Designing a minibinder against a mycobacterial DUF4189 protein

The target is a DUF4189 domain-containing protein from Mycobacterium, and the sequence used here may cover only one domain. Its binding site combines an N-terminal strand rich in arginine, a proline-rich loop, and the start of a helix.

Target sequence: MTTTFRRRASLAVAGLATAAALTGVFSPRAVAIGNGPLPELPIPPPIRYGAIAVAPDSAAAKTRNHRTRASAESAALKKCGVTGCTVLSSFTQCGAVAHDGITLQGGTGPTRAAAEDDALTRLGGGRIITWACN

Starting binder, 92 residues: SKENMAKEIMTKILKSIDSSAVLEGLSRSGNILNVRFRHKGSTFFLKFTVESEEEADIEVSSKDGKSDNVEPFADNFVPYAGYLALIIKILQ

Predicted structure:
């Protein structure tokens, strides 16, 4: 069975590498030497995964900085440790969980505030009970 | 050679994402870069397509790898889109 993931990327934001090529940082002359070191690439930080699992009694367990989503979720469920634990937030940046006294709702976002707002909006009110960021 | 420079850049990208990733093949067809690489005994494919001056598509797949390992490569290639586009230009 083939597993496939697709993503869109903006080249305008990545124009630094293109501009560097135009200004000669990655010039054919530097490569044509052949025996010289390649220019150092700017290294973005790796994308990491985190999860928030919540027990039926609303106790939360959180994980951060896992290499895969499955690992983050599995570890959160294991930390949560009881039958009925569910993953309510699974995130690459930030996650949060809201509760209105009846319903639990997860959210995600690029910042803590965005993740909290996402959870509250999806729930239609309530209050934040936990959050985590990678 | 151009091919060796492209392979060296691609290898650096792969190693920056995961030190266990090893480049096996690299080719360009028009605005499409096809990359075959191995990770922990499984074969993965990146198809990187430049759609315009501002947009690119990243597709990562595997037939024999654990599905849990495909998503991280797809996510982690996104910030390297500019370098992947550079590799296409090198191979022109």
């Amino acid at each position: 069975m083939t597993t496939t993931f697709r993503r869109r990327a903006s080249l305008a934001v990545a124009g630094l590498a293109t501009a560097a090529a135009l200004t000669g940082v990655f010039s054919p002359r530097a490569v044509a030497i052949g025996n010289g070191p390649l220019p150092e690439l700017p290294i973005p930080p790796p994308i990491r995964y985190g999860a928030i699992a919540v027990a039926p009694d609303s106790a939360a367990a959180k994980t951060r900085n896992h290499r895969t989503r499955a690992s983050a979720e599995s570890a959160a469920l294991k930390k949560c440790g009881v039958t009925g634990c569910t993953v309510l937030s699974s995130f690459t940046q930030c996650g949060a969980v809201a509760h209105d006294g009846i319903t639990l709702q997860g959210g995600t976002g690029p910042t803590r505030a965005a993740a909290e707002d996402d959870a509250l909006t999806r729930l239609g009110g309530g209050r934040i009970i936990t959050w985590a960021c990678n | 050679s151009k091919e060796n420079m492209a392979k060296e850049i691609m290898t650096k990208i792969l190693k920056s994402i995961d030190s266990s990733a090893v480049l096996e093949g690299l080719s360009r067809s028009g605005n499409i870069l096809n990359v075959r690489f191995r990770h922990k005994g499984s074969t993965f494919f990146l198809k990187f397509t430049v759609e315009s001056e501002e947009e690119a598509d990243i597709e990562v797949s595997s037939k024999d790898g654990k599905s849990d390992n495909v998503e991280p490569f797809a996510d982690n290639f996104v910030p390297y889109a500019g370098y992947l586009a550079l590799i296409i230009k090198i191979l022109q």

All structures are computed, and every verdict rests on prediction rather than measured affinity.

In the starting model, the binder's fourth strand pairs with the target's N-terminal strand, while its second helix lies against the target's Phe5, Arg7, Ile47 and Tyr49. Each candidate is built on, and compared with, the best design so far, called the current lead.

1. A85V enlarges an alanine in the binder's third helix that grazes the target's Leu11. By the model's reckoning, this variant is a far weaker binder than the current lead. No reliable complex emerges. The branched valine may crowd this spot or suit the helix poorly.

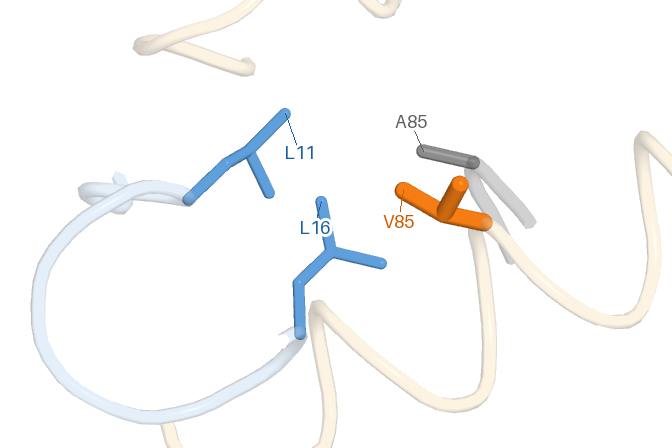
A85V beside the target's Leu11 and Leu16, with the old side chain gray, the new one orange and target residues blue. The close-ups each come from a single predicted structure, whose polar contacts are dashed; the description keeps to bonds found in a majority of the models.

2. H39W replaces a binder histidine with no steady target contact, and L86Y a leucine resting on the target's Phe26. When both are introduced, predicted binding is greatly weakened. The model cannot place the binder confidently, and either larger ring could be responsible.

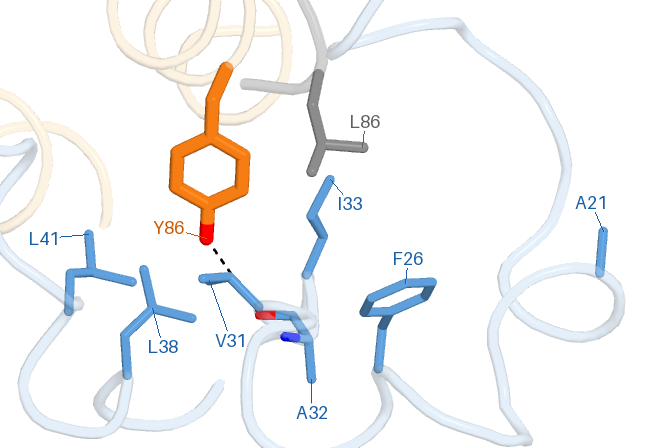
L86Y with target residues including Phe26, Val31 and Leu38.

3. This candidate combines F48G, V50I, D75N and N76Q. The binder's Phe48 brushes the target's Leu11, and Val50 packs against it. Binder Asp75 forms a salt bridge with target Arg7 and hydrogen-bonds to Tyr49, while binder Asn76 hydrogen-bonds to the backbone of target Ile47. From what the model says, the set likely diminishes binding sharply. The docking becomes uncertain. Losing the aspartate's charge is one plausible cause, and stripping a large side chain from a strand is another.

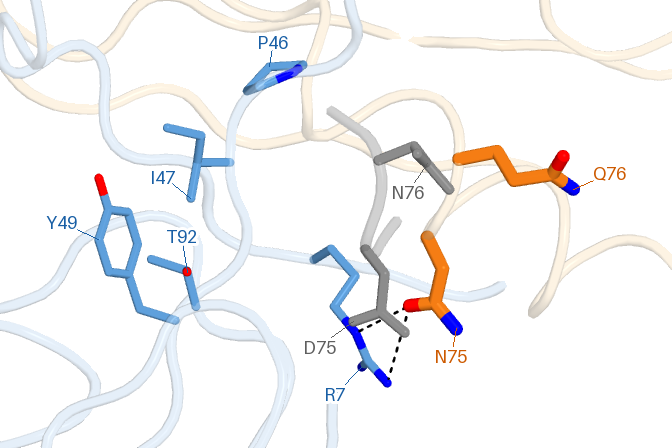
D75N and N76Q near the target's Arg7, Ile47 and Tyr49.

4. P72F replaces a proline in the binder's second helix that sits against the target's Tyr49 and Thr68. The binder with P72F is predicted to underperform the current lead. The phenylalanine gives up both contacts for the target's Arg67, and binder Asp68 stops packing on target Ala70. A bulky, rigid ring probably fits this surface poorly.

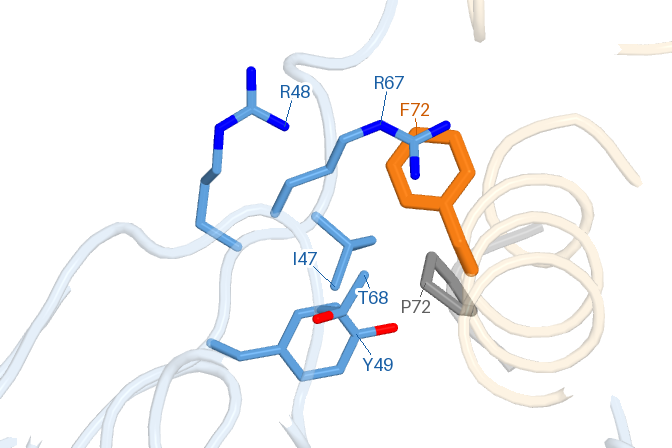
P72F with the target's Tyr49, Arg67 and Thr68.

5. Next come I9L, I58M, E59D and D75N. The binder's Ile9 grazes target Leu38, Ile58 pairs with the backbone of target Arg7 and packs on it, and Glu59 and Asp75 form salt bridges with target Arg6 and Arg7, respectively. With these in place, predicted binding falls steeply. No dependable structure results. Candidate 3 also carries D75N, which casts suspicion on it without isolating it.

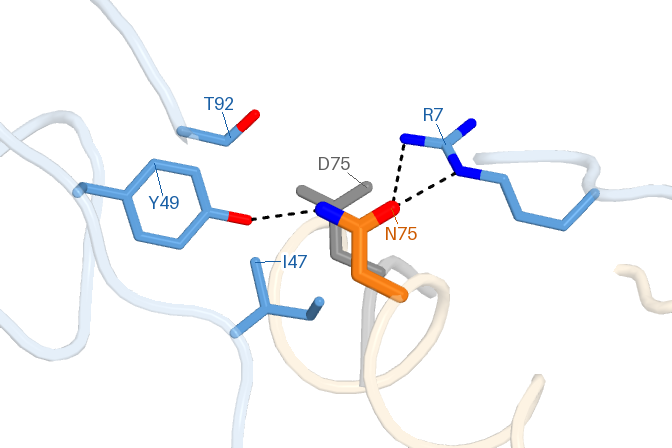
D75N near the target's Arg7, Ile47 and Tyr49.

6. A56Q alters a binder strand residue that pairs with the backbone of target Ala9 and packs on Leu11. The model reckons this variant a much weaker binder. Glutamine adds contacts along the target's Ala9, Ser10 and Leu11, but binder Glu54 loses its backbone pairing with Leu11, and binder Asp18 its salt bridge to target Arg67. The longer side chain seems to disturb the end of the paired strands, so extra contacts need not help.

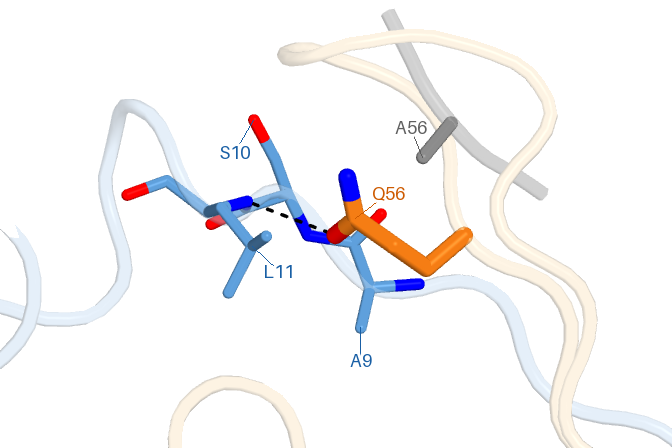
A56Q beside the target's Ala9, Ser10 and Leu11.

7. E54N, E55I, K63L and N76W arrive together. The binder's Glu54 and Asn76 hydrogen-bond to the backbone of target Leu11 and Ile47, respectively, Glu55 forms a salt bridge with target Arg8, and Lys63 touches target Thr2. When the four are introduced, predicted binding is severely weakened. The model settles on no trustworthy arrangement. Isoleucine cannot keep the salt bridge and tryptophan may be too large, but their effects cannot be separated.

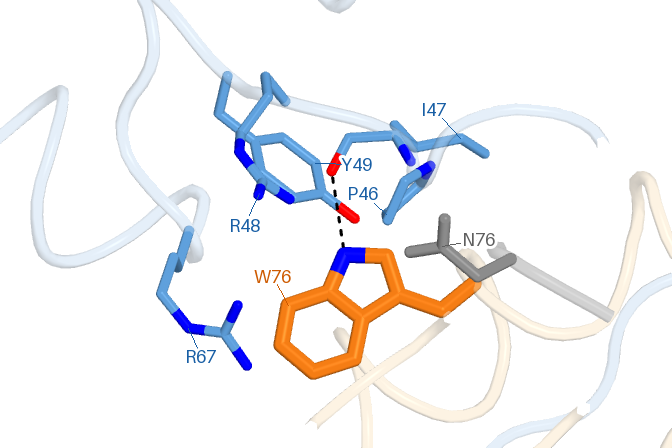
N76W near the target's Pro46, Ile47 and Tyr49.

8. I58E and S62Y change binder residues whose backbones pair with the target's Arg7 and Thr3. The model suggests that they likely diminish binding greatly. It gives no convincing complex. Glutamate near arginine looks attractive, but it may sacrifice the isoleucine's nonpolar packing, and tyrosine may crowd the strand's end.

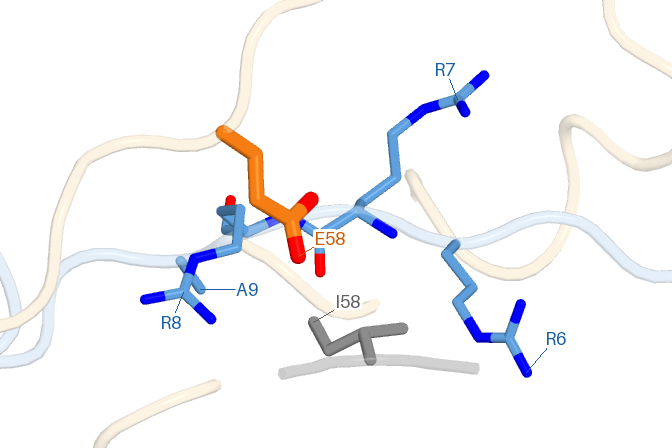
I58E, laid onto the earlier design's pose, beside the target's Arg6 through Ala9.

9. E54T changes the binder loop residue paired with the backbone of target Leu11, and N69D an asparagine that skims target Thr68. The binder with both is predicted to outbind the current lead, and it takes over that role. Thr54 keeps the backbone bond, while Asp69 has no steady partner. Added negative charge near the target's Arg67 might help, but the contacts do not explain the gain.

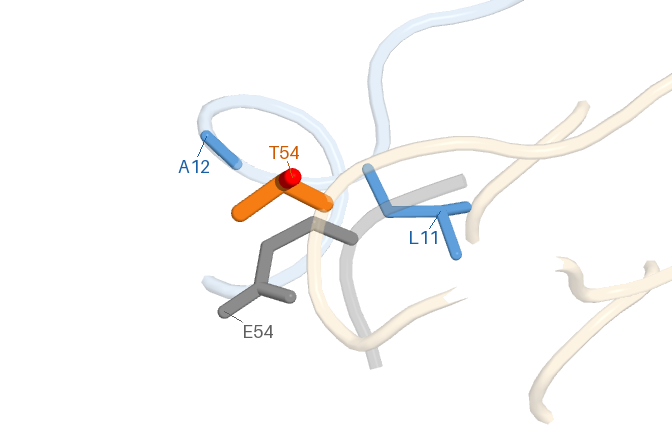
E54T with the target's Leu11 and Ala12.

10. E53D shortens a binder loop residue that only brushes target Leu11. With E53D in place, predicted binding stays about level, and the substitution is not kept. Aspartate preserves both the charge and the marginal contact, which probably explains the indifference.

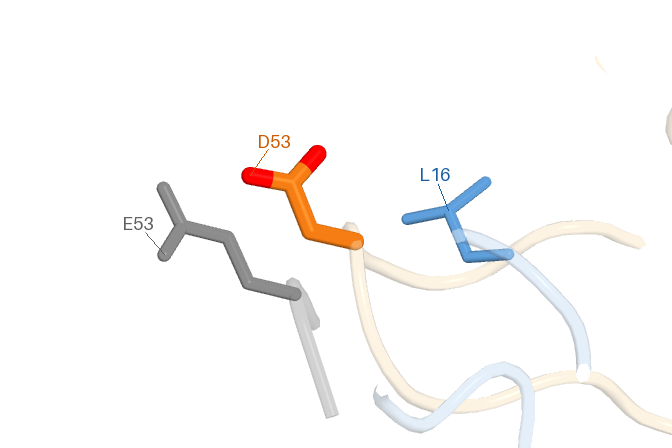
E53D with the target's Leu16.

11. K63L replaces a binder lysine now in faint contact with the target's Met1 and Thr2. By the model's reckoning, the variant is about as good as the current lead, which stands. Leucine packs on Thr2, apparently too peripheral a contact to matter. K63L alone is therefore unlikely to explain candidate 7.

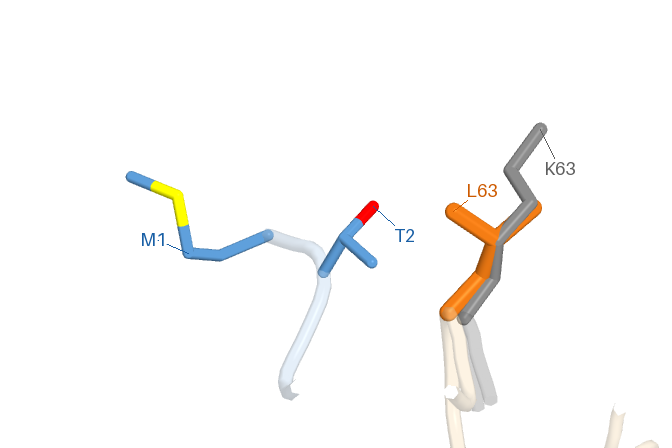
K63L beside the target's Met1 and Thr2.

12. G82M adds a side chain in the binder's third helix, where the glycine backbone hydrogen-bonds to target Thr18. When it is introduced, predicted binding is essentially unchanged, and glycine stays. Methionine packs on target Leu22 instead, perhaps an even trade.

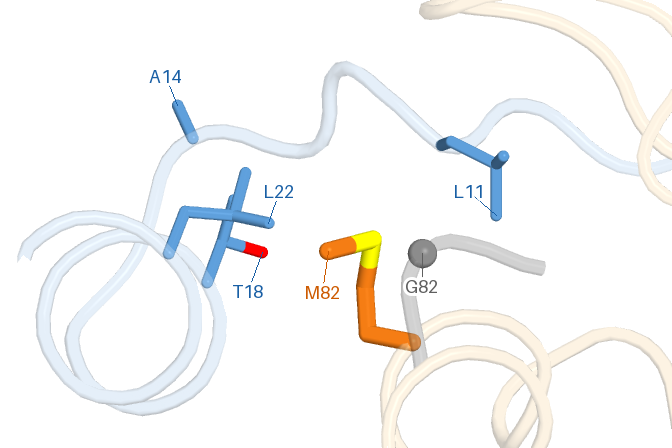
G82M with the target's Leu11, Thr18 and Leu22.

13. This candidate carries E8Q, F48V, S52A and E71Q. The binder's Glu8 has no steady partner, Phe48 and Ser52 graze target Leu11, and Glu71 packs on target Phe5 and forms salt bridges with Arg7 and Arg69. From what the model says, the set likely diminishes binding substantially. Gln8 reaches the backbone of target Gly34, positions 48 and 52 lose touch with the target, and Gln71 retains only Phe5. The two lost salt bridges are the likeliest cause, though the smaller Val48 could also unsettle the binder's core.

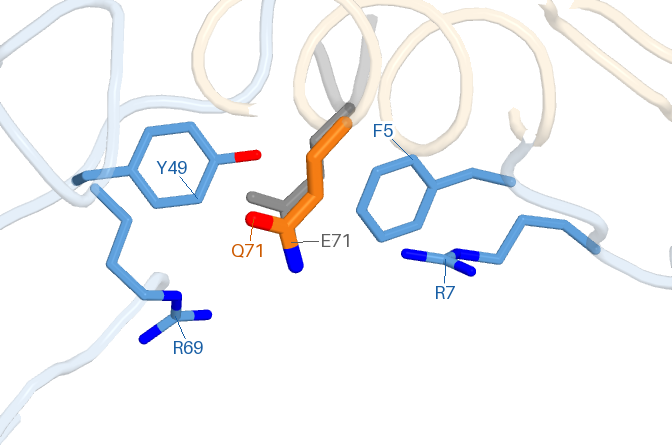
E71Q among the target's Phe5, Arg7, Tyr49 and Arg69.

14. P72M revisits the binder proline lying against target Tyr49 and Thr68. The binder with P72M is predicted to outbind the current lead and replaces it. Methionine packs on the target's Arg67 and Thr68, and binder Asp68 gains a hydrogen bond to Thr68. Phenylalanine also reached Arg67 but lost Thr68, so the advantage probably lies in a flexible chain that can meet both.

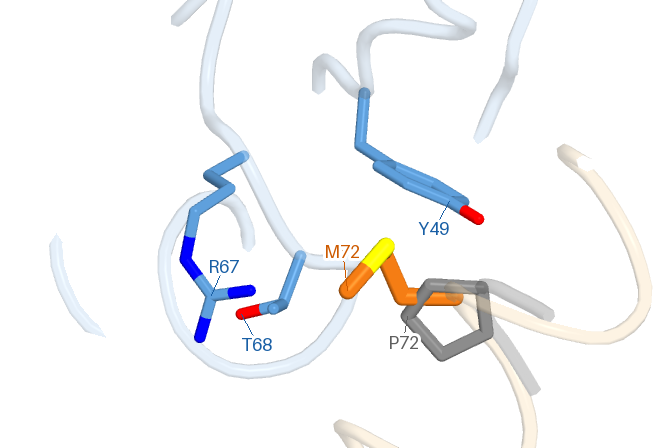
P72M with the target's Tyr49, Arg67 and Thr68.

15. I58V trims the binder isoleucine that pairs with and packs on target Arg7. With I58V in place, predicted binding holds roughly level, so the current lead stands. Valine keeps both interactions, suggesting that a smaller branched, nonpolar side chain suffices.

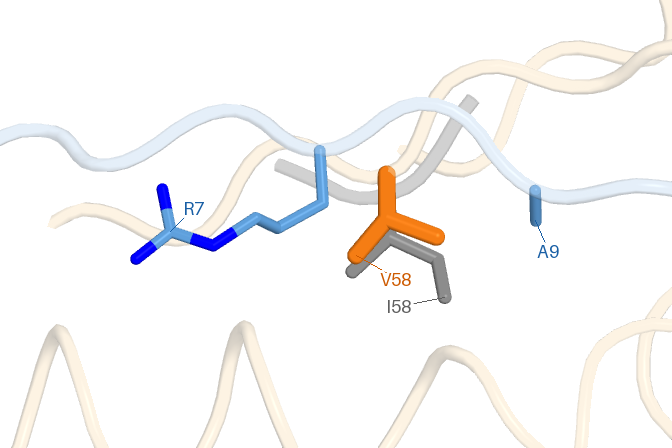
I58V beside the target's Arg7 and Ala9.

16. K12M, N31G, S67P and G82K are combined. The binder's Lys12 packs on target Ile43, Asn31 has no steady contact, Ser67 grazes target Thr3 and Phe5, and Gly82 grazes target Leu11 and Thr18. The model reckons this variant about equal to the current lead, and it is not adopted. Met12 keeps Ile43, Gly31 makes no lasting contact, Pro67 packs on Thr3, and Lys82 on Leu11. Small gains and losses may cancel.

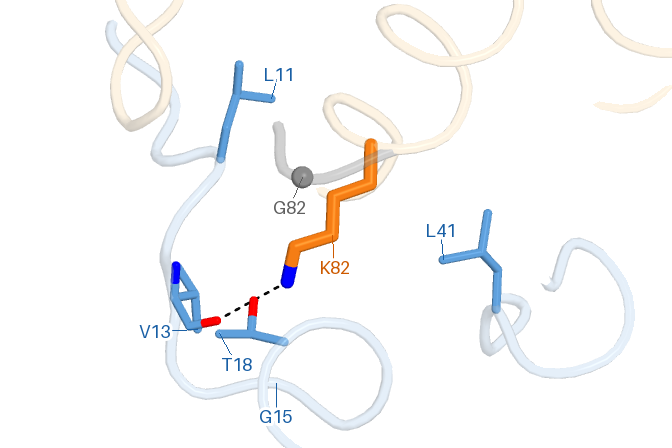
G82K with target residues including Leu11, Thr18 and Leu41.

17. K12M, I58V and G82K return, with the same starting contacts, alongside D68E. The binder's Asp68 hydrogen-bonds to target Thr68 and the backbone of Arg69 and Ala70. When the four are introduced, predicted binding is improved, and all are carried forward. Met12 and Val58 preserve their contacts. Glu68 loses the backbone bonds but holds on to the target's Thr68 and Ala70. Lys82 packs on target Leu11 and Leu41 and hydrogen-bonds to the backbone of Ala12, plausibly tying two target loops to the binder. Only D68E is new, but it is never tested alone, so the credit belongs to the combination.

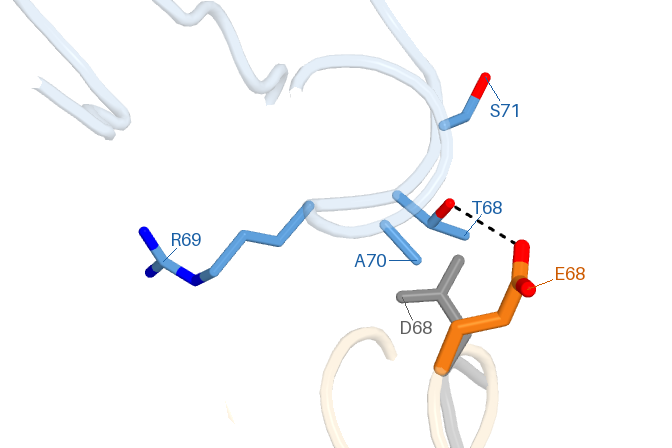
D68E beside the target's Thr68, Arg69, Ala70 and Ser71.

Candidate 17 is the best design overall, carrying K12M, E54T, I58V, D68E, N69D, P72M and G82K. It is predicted to bind far better than the starting design, with a confidently modelled interface.

Final binder: SKENMAKEIMTMILKSIDSSAVLEGLSRSGNILNVRFRHKGSTFFLKFTVESETEADVEVSSKDGKSEDVEMFADNFVPYAKYLALIIKILQ

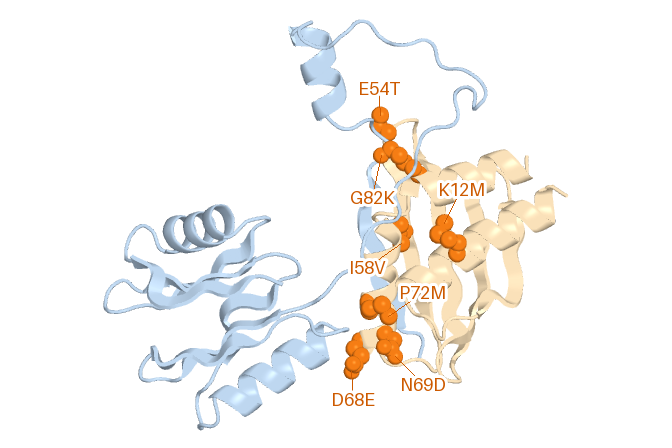
The whole final complex, with the target pale blue, the binder pale orange and side chains that differ from the start as orange spheres.

For this target, the predictions favor a binder strand whose positions 54, 56, 58, 60 and 62 pair with the backbone of the target's Leu11, Ala9, Arg7, Phe5 and Thr3. Position 56 does best small, and 58 accepts isoleucine or valine.

They also favor acidic side chains facing the target's arginines. In the final model, binder Glu51 and Glu55 meet Arg8, Asp57 and Glu59 meet Arg6, Glu71 and Asp75 meet Arg7, and Asp18 and Asp69 meet Arg67. Glu71 also reaches Arg69.

Packing completes the modelled interface: binder Val70 and Ala74 on target Phe5, a flexible Met72 on target Arg67 and Thr68, Pro79 and Tyr80 on target Pro44, and Lys82 and Tyr83 on target Leu41. Binder Glu68 and Asn76 add hydrogen bonds to target Thr68 and Ile47, while binder positions 53 and 63 appear tolerant.

The substitutions to avoid are glutamine at binder position 56, phenylalanine at 72 and valine at 85. Removing the charge at 55, 71 or 75 also looks risky, although that evidence comes only from combined substitutions.